# Exploring a minibinder's interface with a bacterial DUF5615 protein

The target is a bacterial DUF5615 domain-containing protein.

Target sequence: MELKFIADVHISPLTVEGLKKSGYNIIRVTDKLSAASSDNEIIQLAYQEQAVIITQDLDFSAIIAQSGLNGPSVVSLRVAHAKPDMITRLLTTVLPLVEVELTEGAIVSIDETEYRIRKLPVKEKSKGIL

Starting minibinder: QSLEEILREFSDRVREIVKEAGGDFDENEVRSRLTIQGLLFASVIKSEEDIEEFIEEQSDIFDKYPKIKEVFREVMKYILKNR

Here is the predicted structure of the unmutated complex.
Amino acid sequence: MELKFIADVHISPLTVEGLKKSGYNIIRVTDKLSAASSDNEIIQLAYQEQAVIITQDLDFSAIIAQSGLNGPSVVSLRVAHAKPDMITRLLTTVLPLVEVELTEGAIVSIDETEYRIRKLPVKEKSKGIL
Amino acid sequence: QSLEEILREFSDRVREIVKEAGGDFDENEVRSRLTIQGLLFASVIKSEEDIEEFIEEQSDIFDKYPKIKEVFREVMKYILKNR
């Protein structure tokens, strides 16, 4: 199955264009929604489109992890000072390695040290919220 | 062959080496760490001396898996020569 991606507003337009040139099916969130749209609205869009969210924000991962949802999948980037072309290289390197997990439902985080995969739904219970 | 393709092939080889050798490290954790740090390193590599410095900084992995060290050297030398 070909994955669809939605890039959060903080992902550089240069990164989005680099991914398109590499053959990825990707849009910017502002192609469909207002720049003022909430995280929940973006999650609803990604769910409806069966799309993976690409973001530099931890809030999407937290919302989805705590909700018990099976999706949408998220790719979260925490790479300080990376230029857009390095972000593109990180994504084009890692996305094929985690394609199955993203298709089945996962949170993939990428930082300067490693990438990590958390399969959805996240089963650990947070008692501090309920 | 792109840098990304080279690093993905390296990452597959790393996973297989750790899986065959066993030990305390999880093969997916070693693969993910060396893939990310290898990509970032390859983007700034200037000389073969840099390769040996990187290997020393990652000695917990490379001392445990000398086959990975050998593969890493060959991969990074290839990248350096073919920039």

All complexes here are modeled, and every binding outcome is a prediction rather than a measurement.

## 1. N28Q/S32G

Problem: In the binder's second helix, Asn28 has no steady target contact, while Ser32 rests against target Tyr115 and hydrogen-bonds to its backbone. How does N28Q/S32G compare with the start?

Solution: It outperforms in silico and becomes the best design so far. Gln28 reaches target Ile117 and Gly32 bonds backbone to backbone with Tyr115, although binder Arg31 loses its hydrogen bond to that tyrosine. Glycine may let the helix approach the target strand more closely, but either replacement could be responsible.

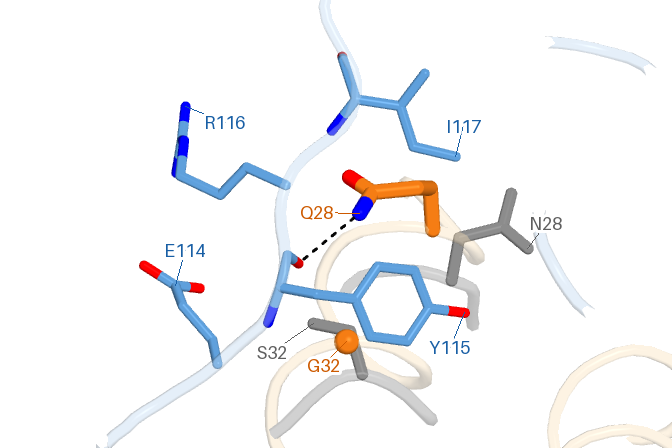
S32G and N28Q beside target Tyr115 and Ile117, with old side chains gray, new ones orange and target residues blue. These views use one predicted model apiece and draw its polar contacts as dashes; a bond that most other predictions lack is treated as absent in the text.

## 2. R8E/G22E/G32S

Problem: Binder Arg8, in the first helix, hydrogen-bonds to the backbone of target Thr92 and lies across Thr93, Pro96 and Leu97. Loop residue Gly22 has no steady contact, and Gly32 bonds to target Tyr115. What does R8E/G22E/G32S do?

Solution: Computed binding drops sharply, and no reliable pose emerges. Glutamate cannot donate arginine's hydrogen bond, one possible cause among three replacements.

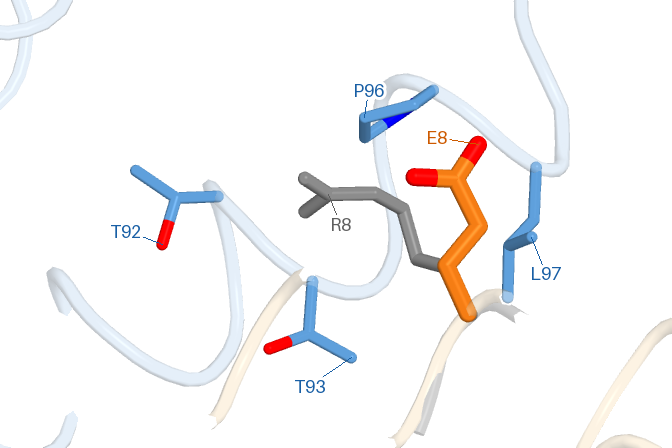
R8E near target Thr92, Thr93, Pro96 and Leu97.

## 3. L3F/L7E

Problem: On the binder's first helix, Leu3 leans on target Arg89 and Leu7 grazes Thr93. How does L3F/L7E fare?

Solution: It ranks far lower, with its placement uncertain. The bulky ring or the new charge may disturb helix packing.

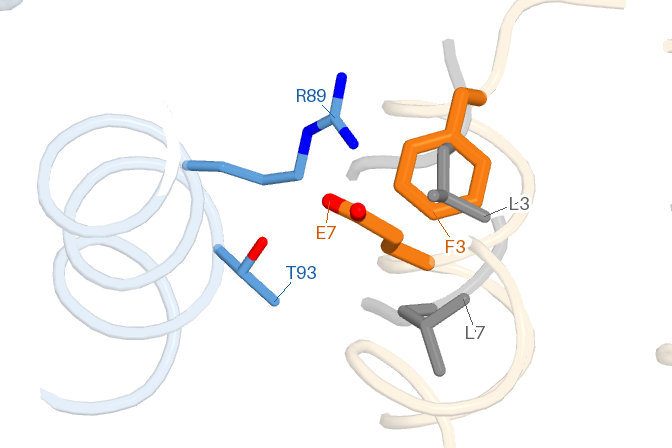
L3F and L7E, overlaid on the earlier pose, near target Arg89 and Thr93.

## 4. R8A

Problem: Binder Arg8 spans target Thr92, Thr93, Pro96 and Leu97. What follows from R8A alone?

Solution: The replacement is predicted to be very harmful. Ala8 only brushes Leu97. Binder Glu4 and Gln37 gain hydrogen bonds to target Thr92 and the Glu112 backbone, but Glu4 stops packing against Arg89. Arginine's reach and hydrogen-bonding tip both probably matter.

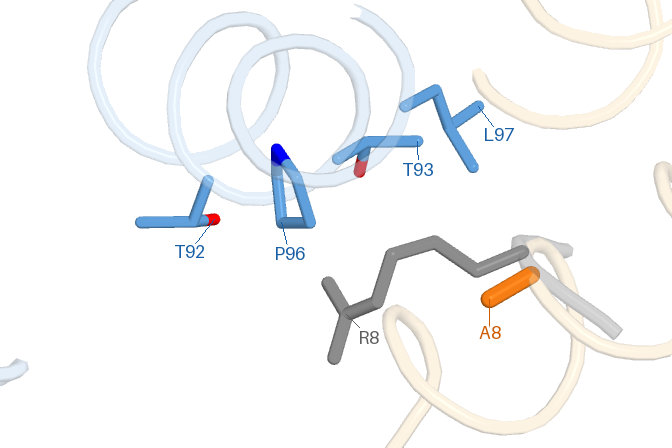
R8A opposite target Thr92, Thr93, Pro96 and Leu97.

## 5. I36L

Problem: Binder Ile36, in the second helix, nestles against target Leu90 and the stretch from Glu112 to Tyr115. How does its isomer perform in I36L?

Solution: The mutant underperforms badly in silico and lacks a dependable pose. Leucine branches farther from the backbone, so this site may prefer branching at the beta carbon.

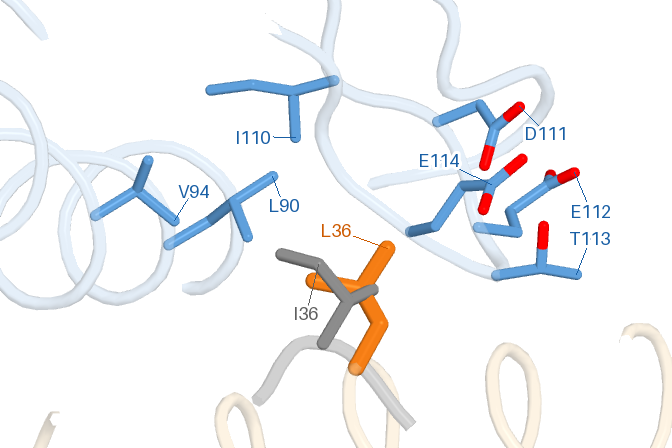
I36L among target Leu90, Glu112, Thr113 and Glu114.

## 6. L39M

Problem: Binder Leu39, also in the second helix, meets target Arg89, Leu90 and Thr93. What is the effect of L39M?

Solution: Computed binding goes down steeply. Met39 touches the same residues, and binder Gln37 adds a hydrogen bond to the target's Glu112 backbone, so contacts do not explain the loss. A flexible, unbranched chain may fit less snugly.

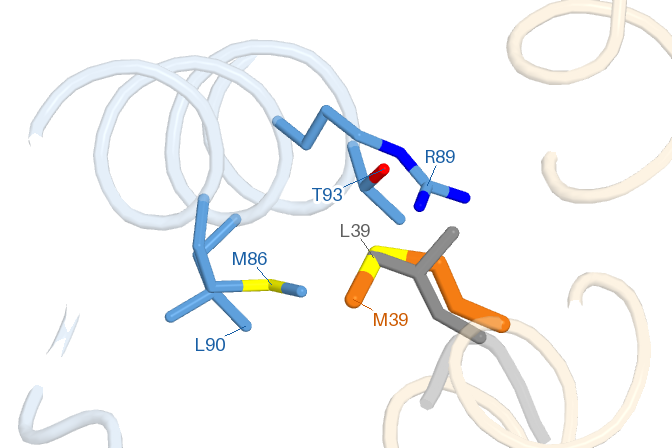
L39M facing target Arg89, Leu90 and Thr93.

## 7. Q37D

Problem: Binder Gln37 sits against Thr113 in a target loop and hydrogen-bonds to its backbone. Where does Q37D rank?

Solution: Far lower, and the complex cannot be modeled with confidence. Aspartate is shorter, lacks the amide donor and brings negative charge near target Glu112 and Glu114, all plausible costs.

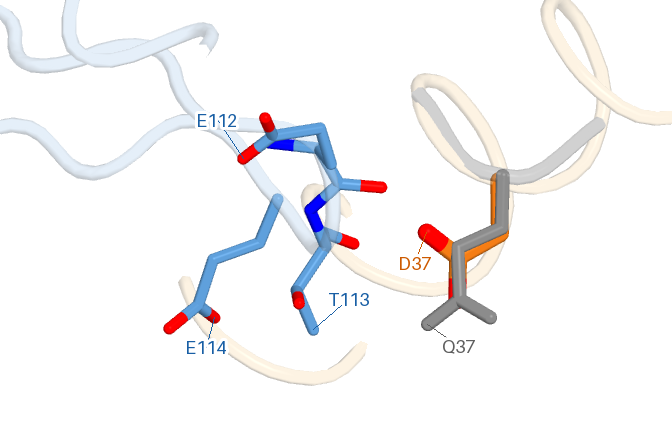
Q37D, overlaid on the earlier pose, beside target Glu112, Thr113 and Glu114.

## 8. E4Y/R33N

Problem: Binder Glu4, in the first helix, forms a salt bridge with target Arg89 and packs against it and Thr93. Binder Arg33 skims target Thr113 and Glu114. What happens with E4Y/R33N?

Solution: The pair is predicted to be strongly deleterious, leaving no trustworthy pose. Both replacements remove a charge complementary to the nearby target surface, which may explain the result.

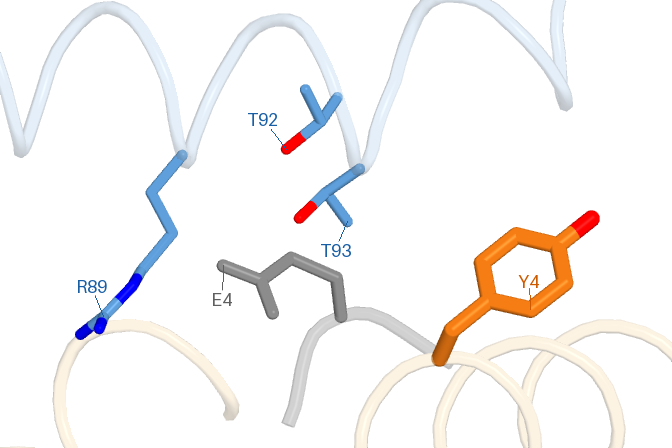
E4Y, overlaid on the earlier pose, near target Arg89, Thr92 and Thr93.

## 9. E4A

Problem: Binder Glu4 pairs with target Arg89 and touches Thr93. How does E4A fare by itself?

Solution: It ranks much lower. Ala4 keeps only the Thr93 contact, and binder Gln37 shifts its hydrogen bond from the target's Thr113 backbone to that of Glu112. Losing the salt bridge is the likely cause.

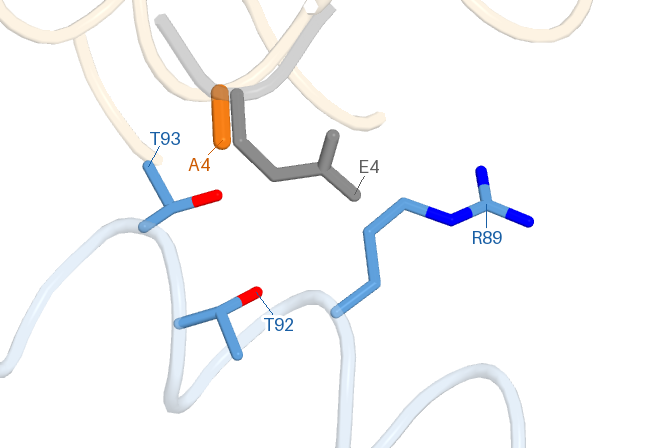
E4A opposite target Arg89, Thr92 and Thr93.

## 10. L39I

Problem: Binder Leu39 lies against target Arg89, Leu90 and Thr93. What does L39I bring?

Solution: Computed binding goes up, making this the best design so far. Ile39 keeps the same partners, while binder Gln37 trades packing against target Thr113 for a hydrogen bond to the Glu112 backbone. That bond also appears with methionine at 39, so a compact, branched shape is the likelier explanation.

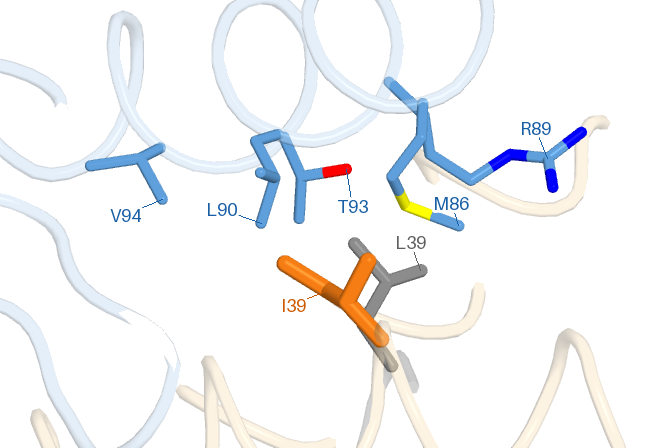
L39I facing target Arg89, Leu90 and Thr93.

## 11. L7V/R33Q

Problem: Binder Leu7 only grazes target Thr93, and Arg33 is in faint contact with target Thr113 and Glu114. How does L7V/R33Q compare?

Solution: It underperforms by a wide margin in silico. Val7 now packs against Thr93 and Gln33 against Glu114, while binder Gln28 loses packing with target Tyr115. Closer contact may not make up for removing a positive charge beside an acidic patch, though valine could also weaken the helix.

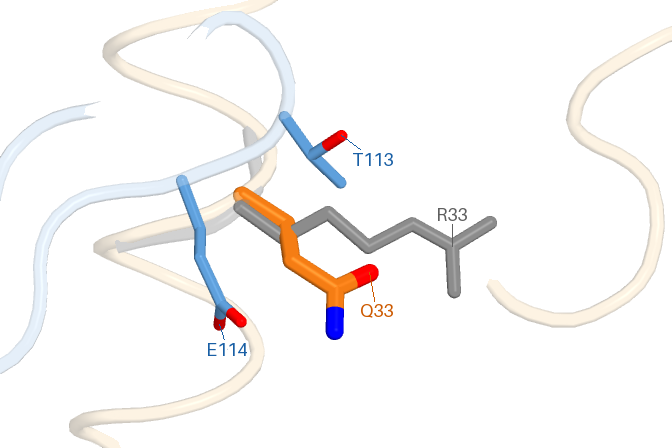
R33Q beside target Thr113 and Glu114.

## 12. F25R/I36V/I39L

Problem: In the binder's second helix, Phe25 has no steady target contact, Ile36 covers target Glu112 through Tyr115, and Ile39 meets Arg89, Leu90 and Thr93. What comes of F25R/I36V/I39L?

Solution: The combination is predicted to be beneficial and becomes the best design so far. Val36 and Leu39 keep those partners, and Arg25 makes no lasting contact. Binder Gln28 exchanges packing against target Tyr115 for a bond to its backbone, and Gln37 gives up its Glu112 bond and settles against Thr113 again. Valine retains beta branching, which may suit position 36, but no replacement can be credited alone.

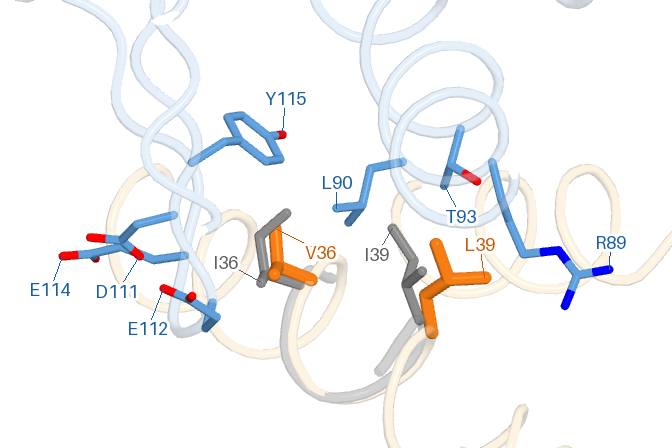
I36V and I39L near target Arg89, Leu90, Thr93, Glu112, Glu114 and Tyr115.

## 13. R33M/Q37D/L39E

Problem: Binder Arg33 rests on target Glu114, Gln37 bonds to the Thr113 backbone, and Leu39 meets Arg89, Leu90 and Thr93. How does R33M/Q37D/L39E perform?

Solution: Computed binding falls heavily, with no convincing pose. Q37D is already predicted to be harmful alone, and placing charged Glu39 against target Leu90 may add to the cost.

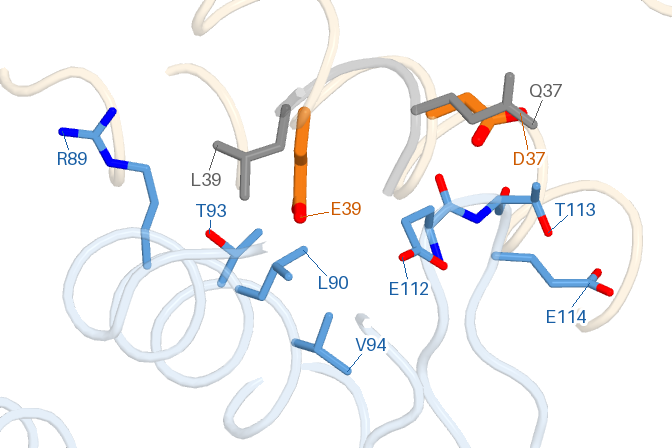
L39E and Q37D, overlaid on the earlier pose, near target Arg89, Leu90, Thr93 and Thr113.

## 14. L7M/R8L

Problem: Binder Leu7 brushes target Thr93, while Arg8 bonds to the Thr92 backbone and covers Thr93, Pro96 and Leu97. Where does L7M/R8L land?

Solution: It ranks lower. Met7 still only brushes Thr93. Leu8 keeps Pro96 and Leu97 but loses the hydrogen bond, and both it and binder Glu4 lose Thr93. Nonpolar packing seems to do only part of arginine's job.

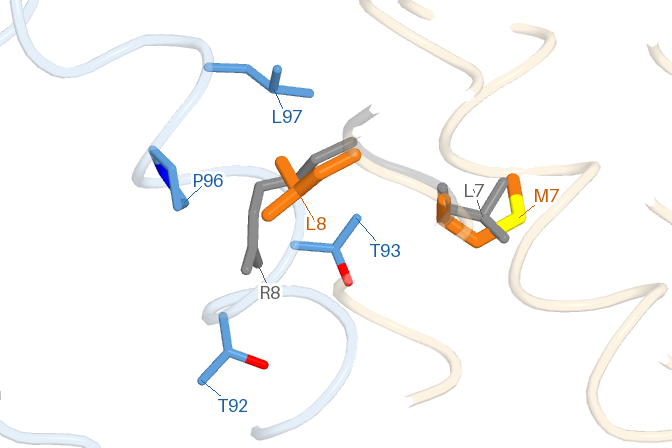
R8L and L7M opposite target Thr92, Thr93, Pro96 and Leu97.

## 15. L3V/R8M/Q37W

Problem: Binder Leu3 touches target Arg89, Arg8 spans the Thr92 to Leu97 patch, and Gln37 bonds to the Thr113 backbone. What does L3V/R8M/Q37W do?

Solution: It is predicted to be highly deleterious. Val3 and Met8 have no steady contacts, Trp37 scarcely reaches Thr113, and binder Glu4 loses its salt bridge and packing. Binder Tyr78 instead meets target Thr93 and Leu97, suggesting a different docking arrangement.

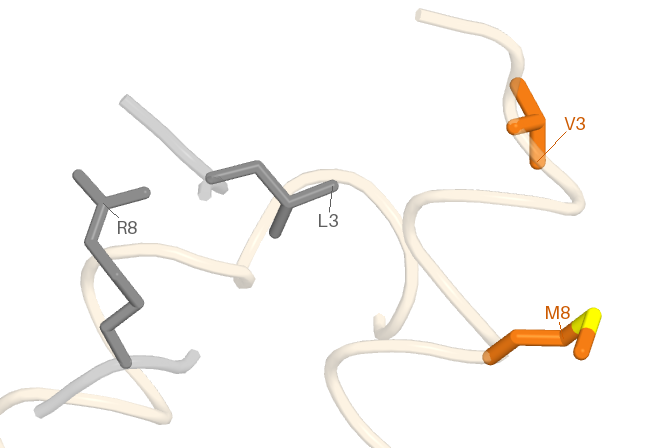
R8M and L3V, with the old binder overlaid on the new pose and no target residue near enough to draw.

## 16. T35V

Problem: Binder Thr35, in the second helix, lies against target Tyr115. What happens when T35V exchanges its hydroxyl for a methyl?

Solution: The mutant ranks far lower. Val35 keeps Tyr115 and adds target Leu97, while binder Leu3 loses Arg89. These changes do not clearly explain the drop; the hydroxyl may matter in a way the contacts miss.

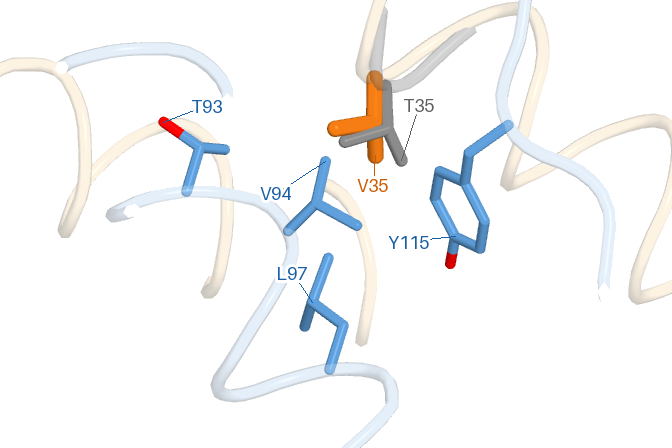
T35V near target Leu97 and Tyr115.

## What this target wants

Mutant 12 is the overall best and far outperforms the start in silico, with a confidently modeled interface. It carries F25R/N28Q/S32G/I36V, with position 39 back to leucine.

Final sequence: QSLEEILREFSDRVREIVKEAGGDRDEQEVRGRLTVQGLLFASVIKSEEDIEEFIEEQSDIFDKYPKIKEVFREVMKYILKNR

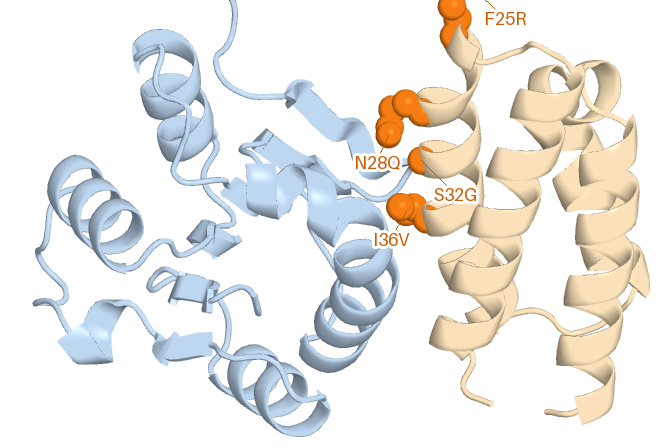
The final complex, with the target pale blue, the binder pale orange and side chains that differ from the start as orange spheres.

Against the target's helix, the predictions favor an acidic residue at binder position 4 to pair with Arg89, and arginine at 8 to bond with the Thr92 backbone and cover Thr93, Pro96 and Leu97. Position 39 does best with leucine or isoleucine against Arg89, Leu90 and Thr93.

Along target Glu112 to Ile117, they favor a beta-branched nonpolar residue at binder position 36, threonine at 35 and glutamine at 37. Gln28 with Gly32 is favored as a pair, both bonding to the Tyr115 backbone. Leu3, Leu7 and Arg33 are worth keeping, though they are only ever replaced in combination.

The predictions argue against trimming positions 4 or 8 to alanine, and against aspartate at 37. Even conservative replacements need care: leucine at 36, methionine at 39 and valine at 35 each lower computed binding sharply.